# Substitutions in an antibody Fv designed against a Flavobacteriales restriction endonuclease

The target was a restriction endonuclease from Flavobacteriales, possibly a single domain of the enzyme. Its site was a largely helical surface of charged, polar and hydrophobic side chains, together with a few loop residues.

Target sequence: MIQTIENPETVKELLESIVTHLENRGYENIKADHPDYETPTKFIQQNDESELIPDVTARRNGSKYYFEIAQKTDKKDELVSKWKLLATMAHIKNSQFKVFVPHGSMQFTRRILKQNNIDAGVVSI

Starting Fv: VH: EVQLVESGGDLVKPGGSLKLSCAASGFLIRLFSMSWVRQTPDKRLEWVATILPLGDDTYYPDTVKGRFTISRDNAKNTLYLQMSSLKSEDTAMYYCTRTDNKLALKSFVFVYWGQGTSVTVSS VL: NIMMTQSPSSLAVSAGEKVTMNCKSSQSVFNSRKKINALAWYQQKPGQSPKLLIYWASTRASGVPDRFTGSGSGTDFTLTISSVQTEDLAVYYCHQSLSLSDVTFGGGTKLEIK

Folding the sequences together gives this model.
Amino acid sequence: MIQTIENPETVKELLESIVTHLENRGYENIKADHPDYETPTKFIQQNDESELIPDVTARRNGSKYYFEIAQKTDKKDELVSKWKLLATMAHIKNSQFKVFVPHGSMQFTRRILKQNNIDAGVVSI
Amino acid sequence: EVQLVESGGDLVKPGGSLKLSCAASGFLIRLFSMSWVRQTPDKRLEWVATILPLGDDTYYPDTVKGRFTISRDNAKNTLYLQMSSLKSEDTAMYYCTRTDNKLALKSFVFVYWGQGTSVTVSS
Amino acid sequence: NIMMTQSPSSLAVSAGEKVTMNCKSSQSVFNSRKKINALAWYQQKPGQSPKLLIYWASTRASGVPDRFTGSGSGTDFTLTISSVQTEDLAVYYCHQSLSLSDVTFGGGTKLEIK
Repeated sequence: MIQTIENPETVKELLESIVTHLENRGYENIKADHPDYETPTKFIQQNDESELIPDVTARRNGSKYYFEIAQKTDKKDELVSKWKLLATMAHIKNSQFKVFVPHGSMQFTRRILKQNNIDAGVVSI
Repeated sequence: EVQLVESGGDLVKPGGSLKLSCAASGFLIRLFSMSWVRQTPDKRLEWVATILPLGDDTYYPDTVKGRFTISRDNAKNTLYLQMSSLKSEDTAMYYCTRTDNKLALKSFVFVYWGQGTSVTVSS
Repeated sequence: NIMMTQSPSSLAVSAGEKVTMNCKSSQSVFNSRKKINALAWYQQKPGQSPKLLIYWASTRASGVPDRFTGSGSGTDFTLTISSVQTEDLAVYYCHQSLSLSDVTFGGGTKLEIK
């Protein structure tokens, strides 16, 4: 989850709506970085042992998918590192990494993906 | 503070059309499942339409499918019900409703209700 | 579609009495995947919009007094008011939502206070 400049309560509402959206689209085992949901499996970075928790993970047809909420941030290096990891993990698992993009964040999101060559689906919200 | 305010109810002739509005405040309409539920003159409640969050997936009972369309304008934070080919059986008080996403994971319930807008279909 | 039948259609009791009303579905409303009964109860006081009282058959919504109790499973459900207050004058509706495409209400039970 990216909690940078935005209101934390708004991020919780976005996570709740994404979980509901995925449930309605046939996803199962939905986990979210949110106190009322099961926490997604975290990743431990080899270099400094820092933890990366995807915003949402879910399964569909036996494949594990990774999802992130895109919000503008000054911590671009951290965002890029996280999204590269998630895109790589999705590729290894023969699935997809998808980014949910709130109103006003589309240009920022597309630029990050293109400039860093990150393979991700984009979902406007 | 969640608030839902319906408008656009009117007297219309059979076969006519009408568009209802529901102005939402206190939350972003795109993040929640929204529904219309109507109450007929004999006080029966009938579910009419649902639109899901973050997309345009919609659901209708057979009684209105093909005649009614639920939609929303996220920029105006407003839900709509476009009604066409109206029948006398469509005479009712129309309520705008919202659920909670966490409750919706297990079952769909109507948590917040507006005050309603009245539709009369009569010659 | 799942038909919901409520009984009685109306009843009158004195304040302080216990009230029980029933809701029966034409087929089970138990969601085996989610482990809940997709059954809710709504209260509608005169001149007001409906208000959610109970969801998942037995869970009280926020702000609902504990004198309201929901019970039952499968096809047979009960709403109980342990000590009726004058402000409980209302019509009570049960509602099932096992599927997003099949959402139905019972016909209501009108509660009057003598």

Binder residues are marked HC (heavy chain) or LC (light chain) and numbered sequentially along each chain. All structures and binding changes came from a computational model of the interface, and none was measured. Each trial modified the incumbent, the best design up to that point.

## Trial 1: HC L105F

HC L105, in CDR-H3, lay against target V19, E23 and Y37 and was replaced by phenylalanine. Predicted binding strength was far lower than for the incumbent. The variant could not be placed reliably on the target, perhaps because the aromatic ring was too bulky for the space leucine had occupied.

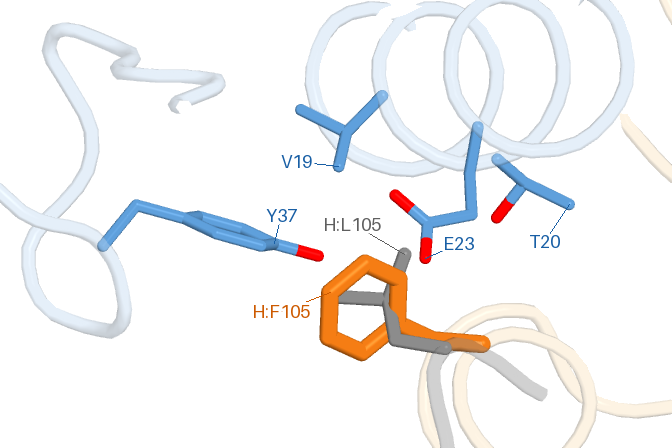
HC L105F is shown with target V19, T20, E23 and Y37, with the old side chain gray, the new one orange and target residues blue. Only one of the repeated predictions is pictured each time, with dashes for its possible hydrogen bonds; only those that persist from model to model count as bonds in the text.

## Trial 2: HC L105G/LC L100Y

Glycine removed the HC L105 side chain from target V19, E23 and Y37, while tyrosine replaced LC L100, a CDR-L3 residue that grazed target N24. The computed outcome, relative to the incumbent, was a large loss. No dependable binding geometry emerged. Glycine may have loosened CDR-H3, or tyrosine may have crowded the interface, but the two effects were not separated.

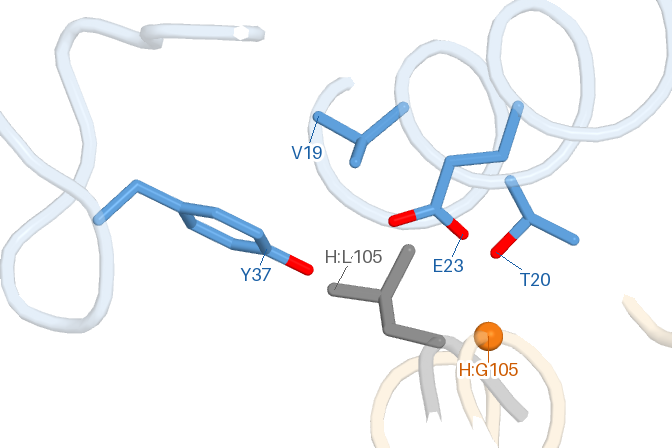
HC L105G is shown with target V19, T20, E23 and Y37.

## Trial 3: HC N101D

HC N101, in CDR-H3, contacted target E16 and T20 and hydrogen-bonded to T20, partly through backbone. With aspartate in its place, modelled binding worsened greatly, and the arrangement of the complex became uncertain. Because aspartate is nearly the same shape as asparagine, the likely causes were a negative charge beside target E16 and the loss of the amide hydrogen-bond donor.

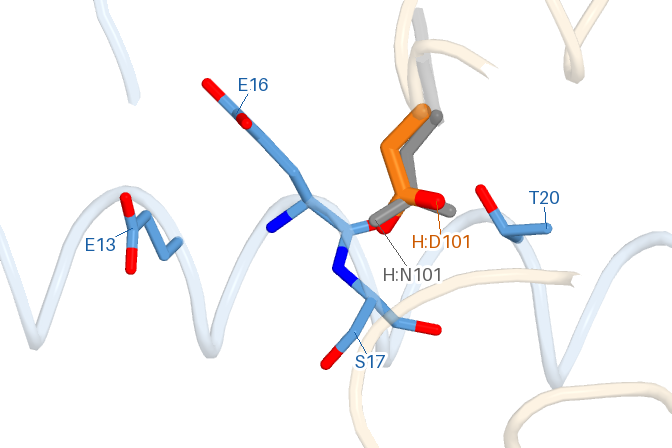
HC N101D is overlaid on the earlier design's pose, beside target E13, E16, S17 and T20.

## Trial 4: HC F32Y/HC D56N

HC F32 in CDR-H1 became tyrosine, and HC D56 in CDR-H2 became asparagine. Neither original residue had touched the target consistently. The predicted verdict was improved binding, and the variant became the incumbent.

HC Y32 rested against target E13 and hydrogen-bonded to it, as suits a hydroxyl near a carboxylate, whereas HC N56 made no persistent contact. The new bond was a plausible source of the gain, although removing the charge at HC 56 could also have contributed.

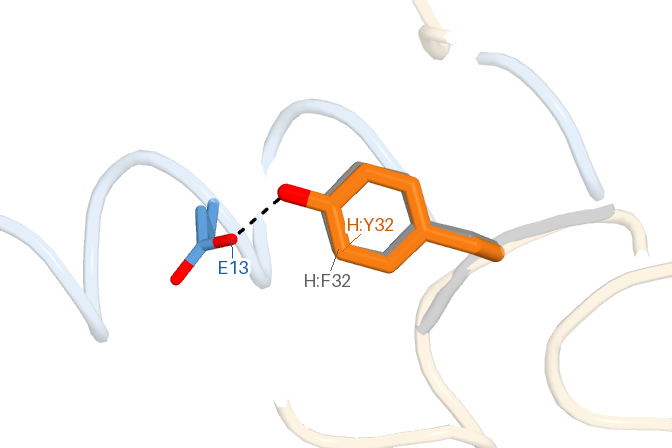
HC F32Y is shown with target E13.

## Trial 5: HC L52V

Valine replaced HC L52, a CDR-H2 residue lying against target N24. The variant was predicted to bind far worse than the incumbent, and its position on the target was unresolved. Valine is shorter and branches closer to the backbone, so it may have failed to reach target N24 or disturbed the loop.

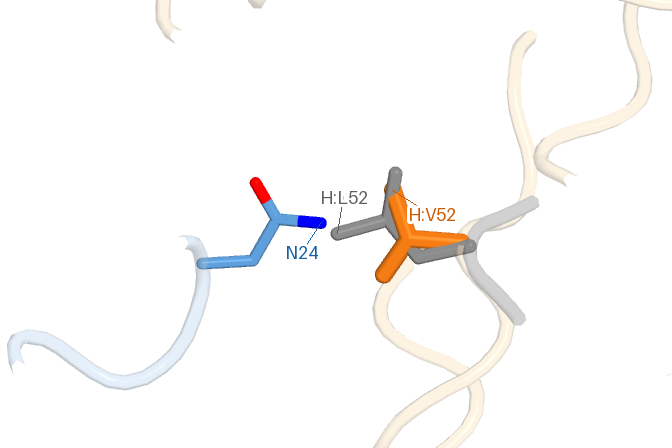
HC L52V is overlaid on the earlier design's pose, beside target N24.

## Trial 6: HC L105P

HC L105, in contact with target V19, E23 and Y37, was changed to proline. Computed binding strength seemed level with that of the incumbent, which was retained.

Proline kept only the contact with target E23, and the salt bridge from LC R33 to that residue disappeared. The contacts did not explain why these losses were tolerated. Possibly the compact ring compensated by stiffening CDR-H3.

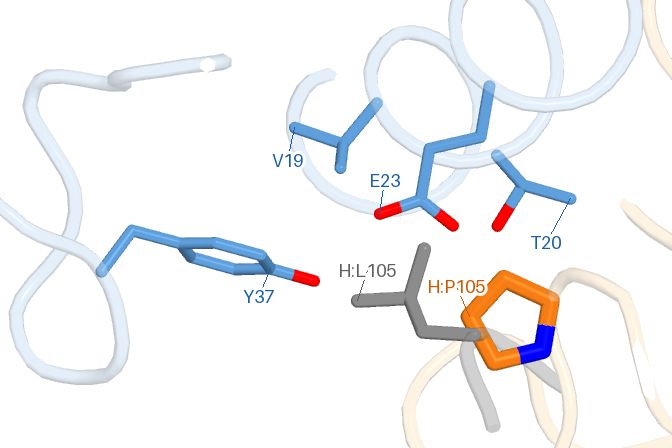
HC L105P is shown with target V19, T20, E23 and Y37.

## Trial 7: HC G55L

Leucine was introduced at HC G55, a CDR-H2 position with no regular target contact. Against the incumbent, the predicted outcome was neither gain nor loss, and the substitution was not carried forward.

The leucine reached target H21 and V123. Elsewhere, HC L28 met target Q3, while HC R30 lost contact with target I125. These changes may have offset one another.

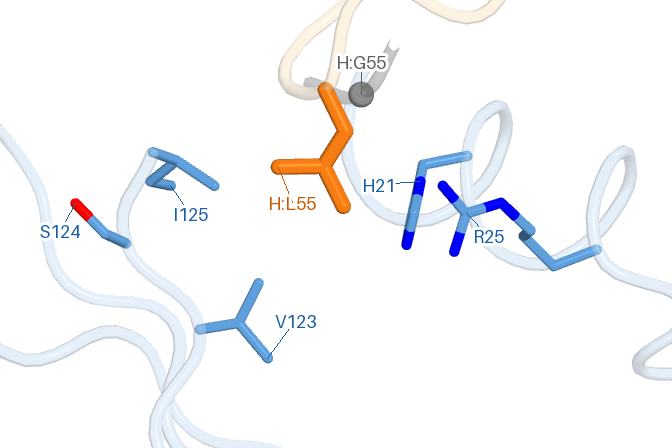
HC G55L is shown with target H21, R25, V123, S124 and I125.

## Trial 8: HC Y32V

HC Y32, which touched and hydrogen-bonded to target E13, was replaced by valine. Modelled binding worsened, so tyrosine stayed.

Valine made no lasting target contact, and the backbone hydrogen bond between HC N101 and target T20 was also lost. This supported a role for tyrosine's reach and hydroxyl group, though it did not distinguish the ring's contribution from the hydroxyl's.

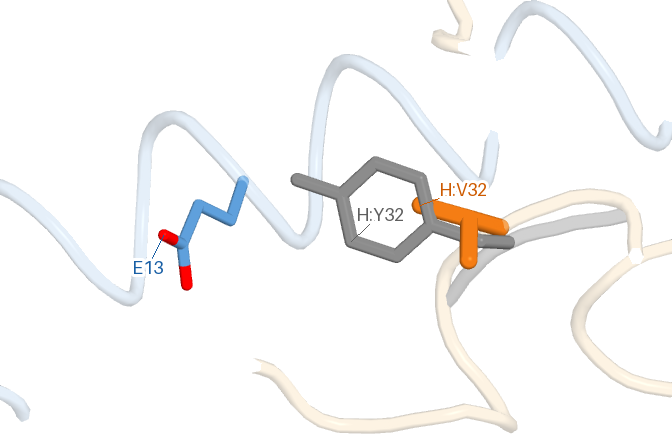
HC Y32V is shown with target E13.

## Trial 9: HC P53Q

HC P53, in CDR-H2, sat against target T20 and was changed to glutamine. The computed verdict was improved binding, and HC Q53 joined HC Y32 and HC N56 in the new incumbent.

Glutamine preserved the contact with target T20. HC L31 gained a backbone hydrogen bond to target S17 but left target L14, and HC N101 kept only its backbone hydrogen bonding to target T20. Relieving proline's constraint may have let the loops settle more favorably, although the contacts gave no clear explanation.

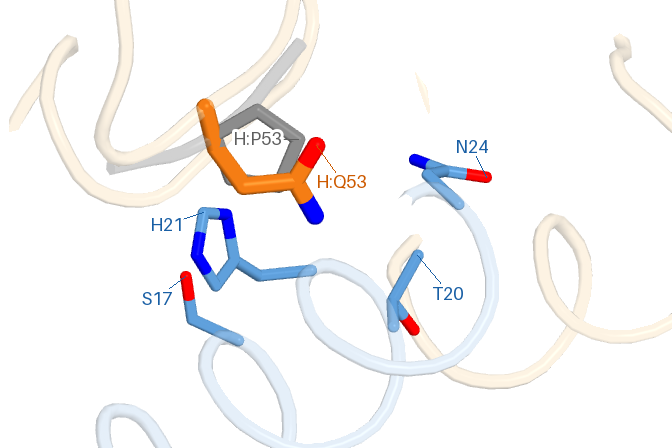
HC P53Q is shown with target S17, T20, H21 and N24.

## Trial 10: HC L52N/LC K34R

Asparagine replaced HC L52, which contacted target N24, and arginine replaced LC K34, a CDR-L1 residue that lay against target E23 in a salt bridge. The variant was expected to bind far worse than the incumbent.

LC R34 kept the salt bridge, but HC N52 only brushed target R25, and the Fv shifted. HC Q53 lost target T20 and HC L54 lost target S17 and I18, while HC L31 regained target L14. Given the earlier result for HC L52V, losing leucine was the likelier cause, but neither substitution was tested alone.

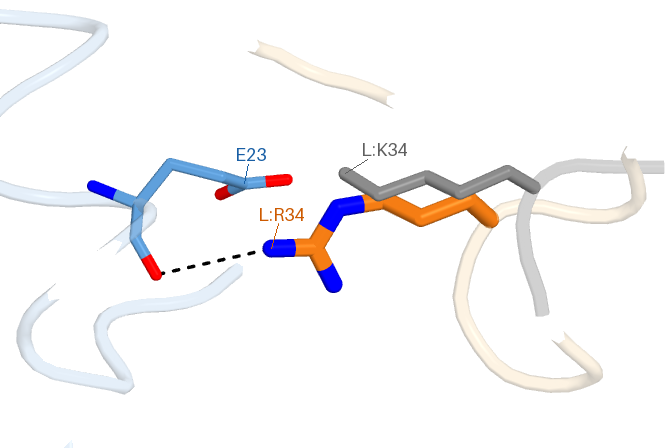
LC K34R is shown with target E23.

## Trial 11: HC G55P

HC G55, by now in marginal contact with target R25, was replaced by proline. Predicted binding strength was lower than for the incumbent.

Proline settled against target R25, HC L54 gained a backbone hydrogen bond to target H21, and HC L31 met target L14. However, HC Q53 separated from target T20, and HC L54 from target S17 and I18. Since leucine had been tolerated here, proline's restricted backbone probably reshaped CDR-H2.

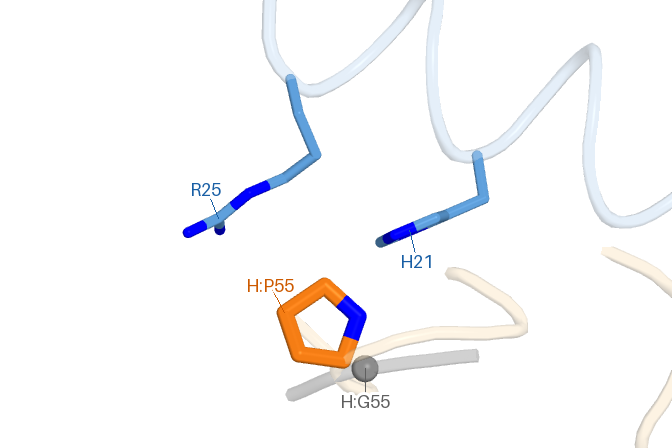
HC G55P is shown with target H21 and R25.

## Trial 12: HC L54T/HC A104I

HC L54 in CDR-H2, nestled among target S17, I18, H21 and I125, became threonine. HC A104 in CDR-H3, which scarcely reached target T20, became isoleucine. The modelled outcome was a large loss relative to the incumbent, with no trustworthy placement of the Fv. Threonine may have been too small and polar for that partly hydrophobic patch, or isoleucine too large beside the helix.

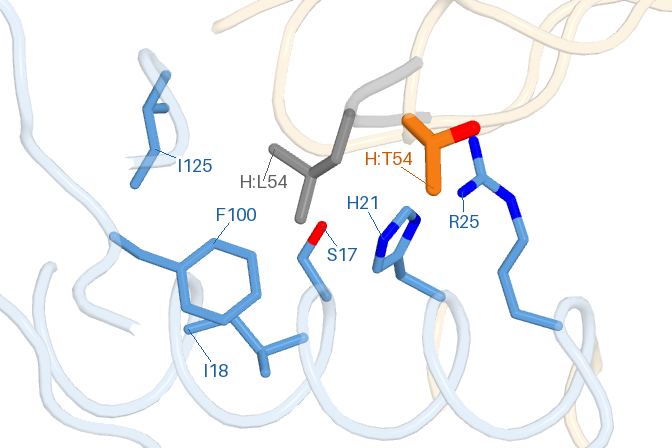
HC L54T is overlaid on the earlier design's pose, beside target S17, I18, H21, R25, F100 and I125.

## Trial 13: HC N101Y

Tyrosine replaced HC N101, which contacted target E16, S17 and T20 and had a backbone hydrogen bond to T20. Predicted binding worsened sharply.

The tyrosine touched only target E16. HC K102 lost its contact and salt bridge with that residue, and HC Y32 no longer rested against target E13. The large ring probably pushed neighboring residues away from the helix.

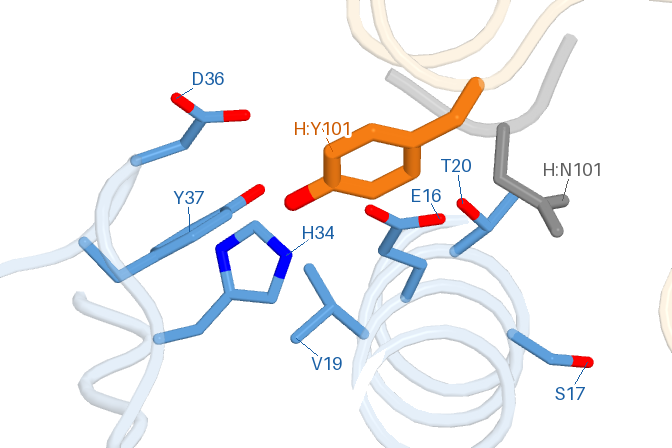
HC N101Y is shown with target E16, S17, V19, T20, H34, D36 and Y37.

## Trial 14: HC R30Y/HC N101K

HC R30, a CDR-H1 residue touching target I125, became tyrosine, while HC N101, beside target E16, S17 and T20, became lysine. The computed verdict was greatly reduced binding, and the incumbent was kept.

The complex could not be modelled with confidence. Poor accommodation of the long lysine would agree with the other results at HC 101, although HC R30Y may have shared responsibility.

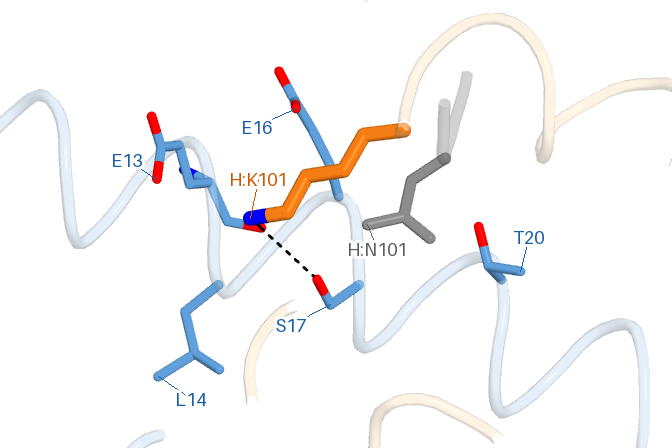
HC N101K is shown with target E13, L14, E16, S17 and T20.

## Final design: HC F32Y/HC P53Q/HC D56N

The best design was the incumbent established in trial 9. It was predicted to bind far better than the starting Fv, with moderate confidence in its interface.

Final Fv: VH: EVQLVESGGDLVKPGGSLKLSCAASGFLIRLYSMSWVRQTPDKRLEWVATILQLGNDTYYPDTVKGRFTISRDNAKNTLYLQMSSLKSEDTAMYYCTRTDNKLALKSFVFVYWGQGTSVTVSS VL: NIMMTQSPSSLAVSAGEKVTMNCKSSQSVFNSRKKINALAWYQQKPGQSPKLLIYWASTRASGVPDRFTGSGSGTDFTLTISSVQTEDLAVYYCHQSLSLSDVTFGGGTKLEIK

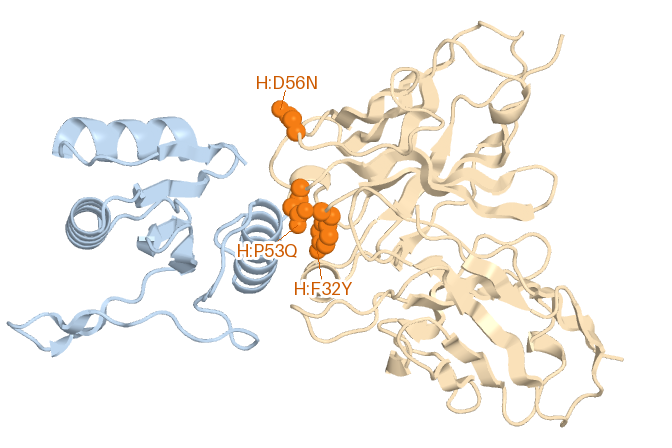
The whole final complex is shown with the target pale blue, the binder pale orange and side chains that differ from the start as orange spheres.

## What the predictions favored

The predictions favored close heavy-chain packing along the target's helical surface, supported by complementary charges. HC L31 lay against target E13 and S17, HC L52 against target N24, and HC L54 among target S17, I18, H21 and I125. Salt bridges joined HC D57 to target R25, HC K102 to target E16 and D36, and LC R33 and LC K34 to target E23, although none of these binder residues was varied alone.

The preferred side chains were a hydrogen-bonding tyrosine at HC 32, leucine at HC 52, glutamine over proline at HC 53, and a small, neutral asparagine at HC 101. Support for leucine at HC 54 and asparagine at HC 56 came only from paired substitutions. HC 105 accepted leucine or proline, and HC 55 accepted glycine or leucine.

The predictions argued against aromatic bulk at HC 101 or HC 105, negative charge at HC 101, the shorter valine at HC 32 or HC 52, and proline at HC 55.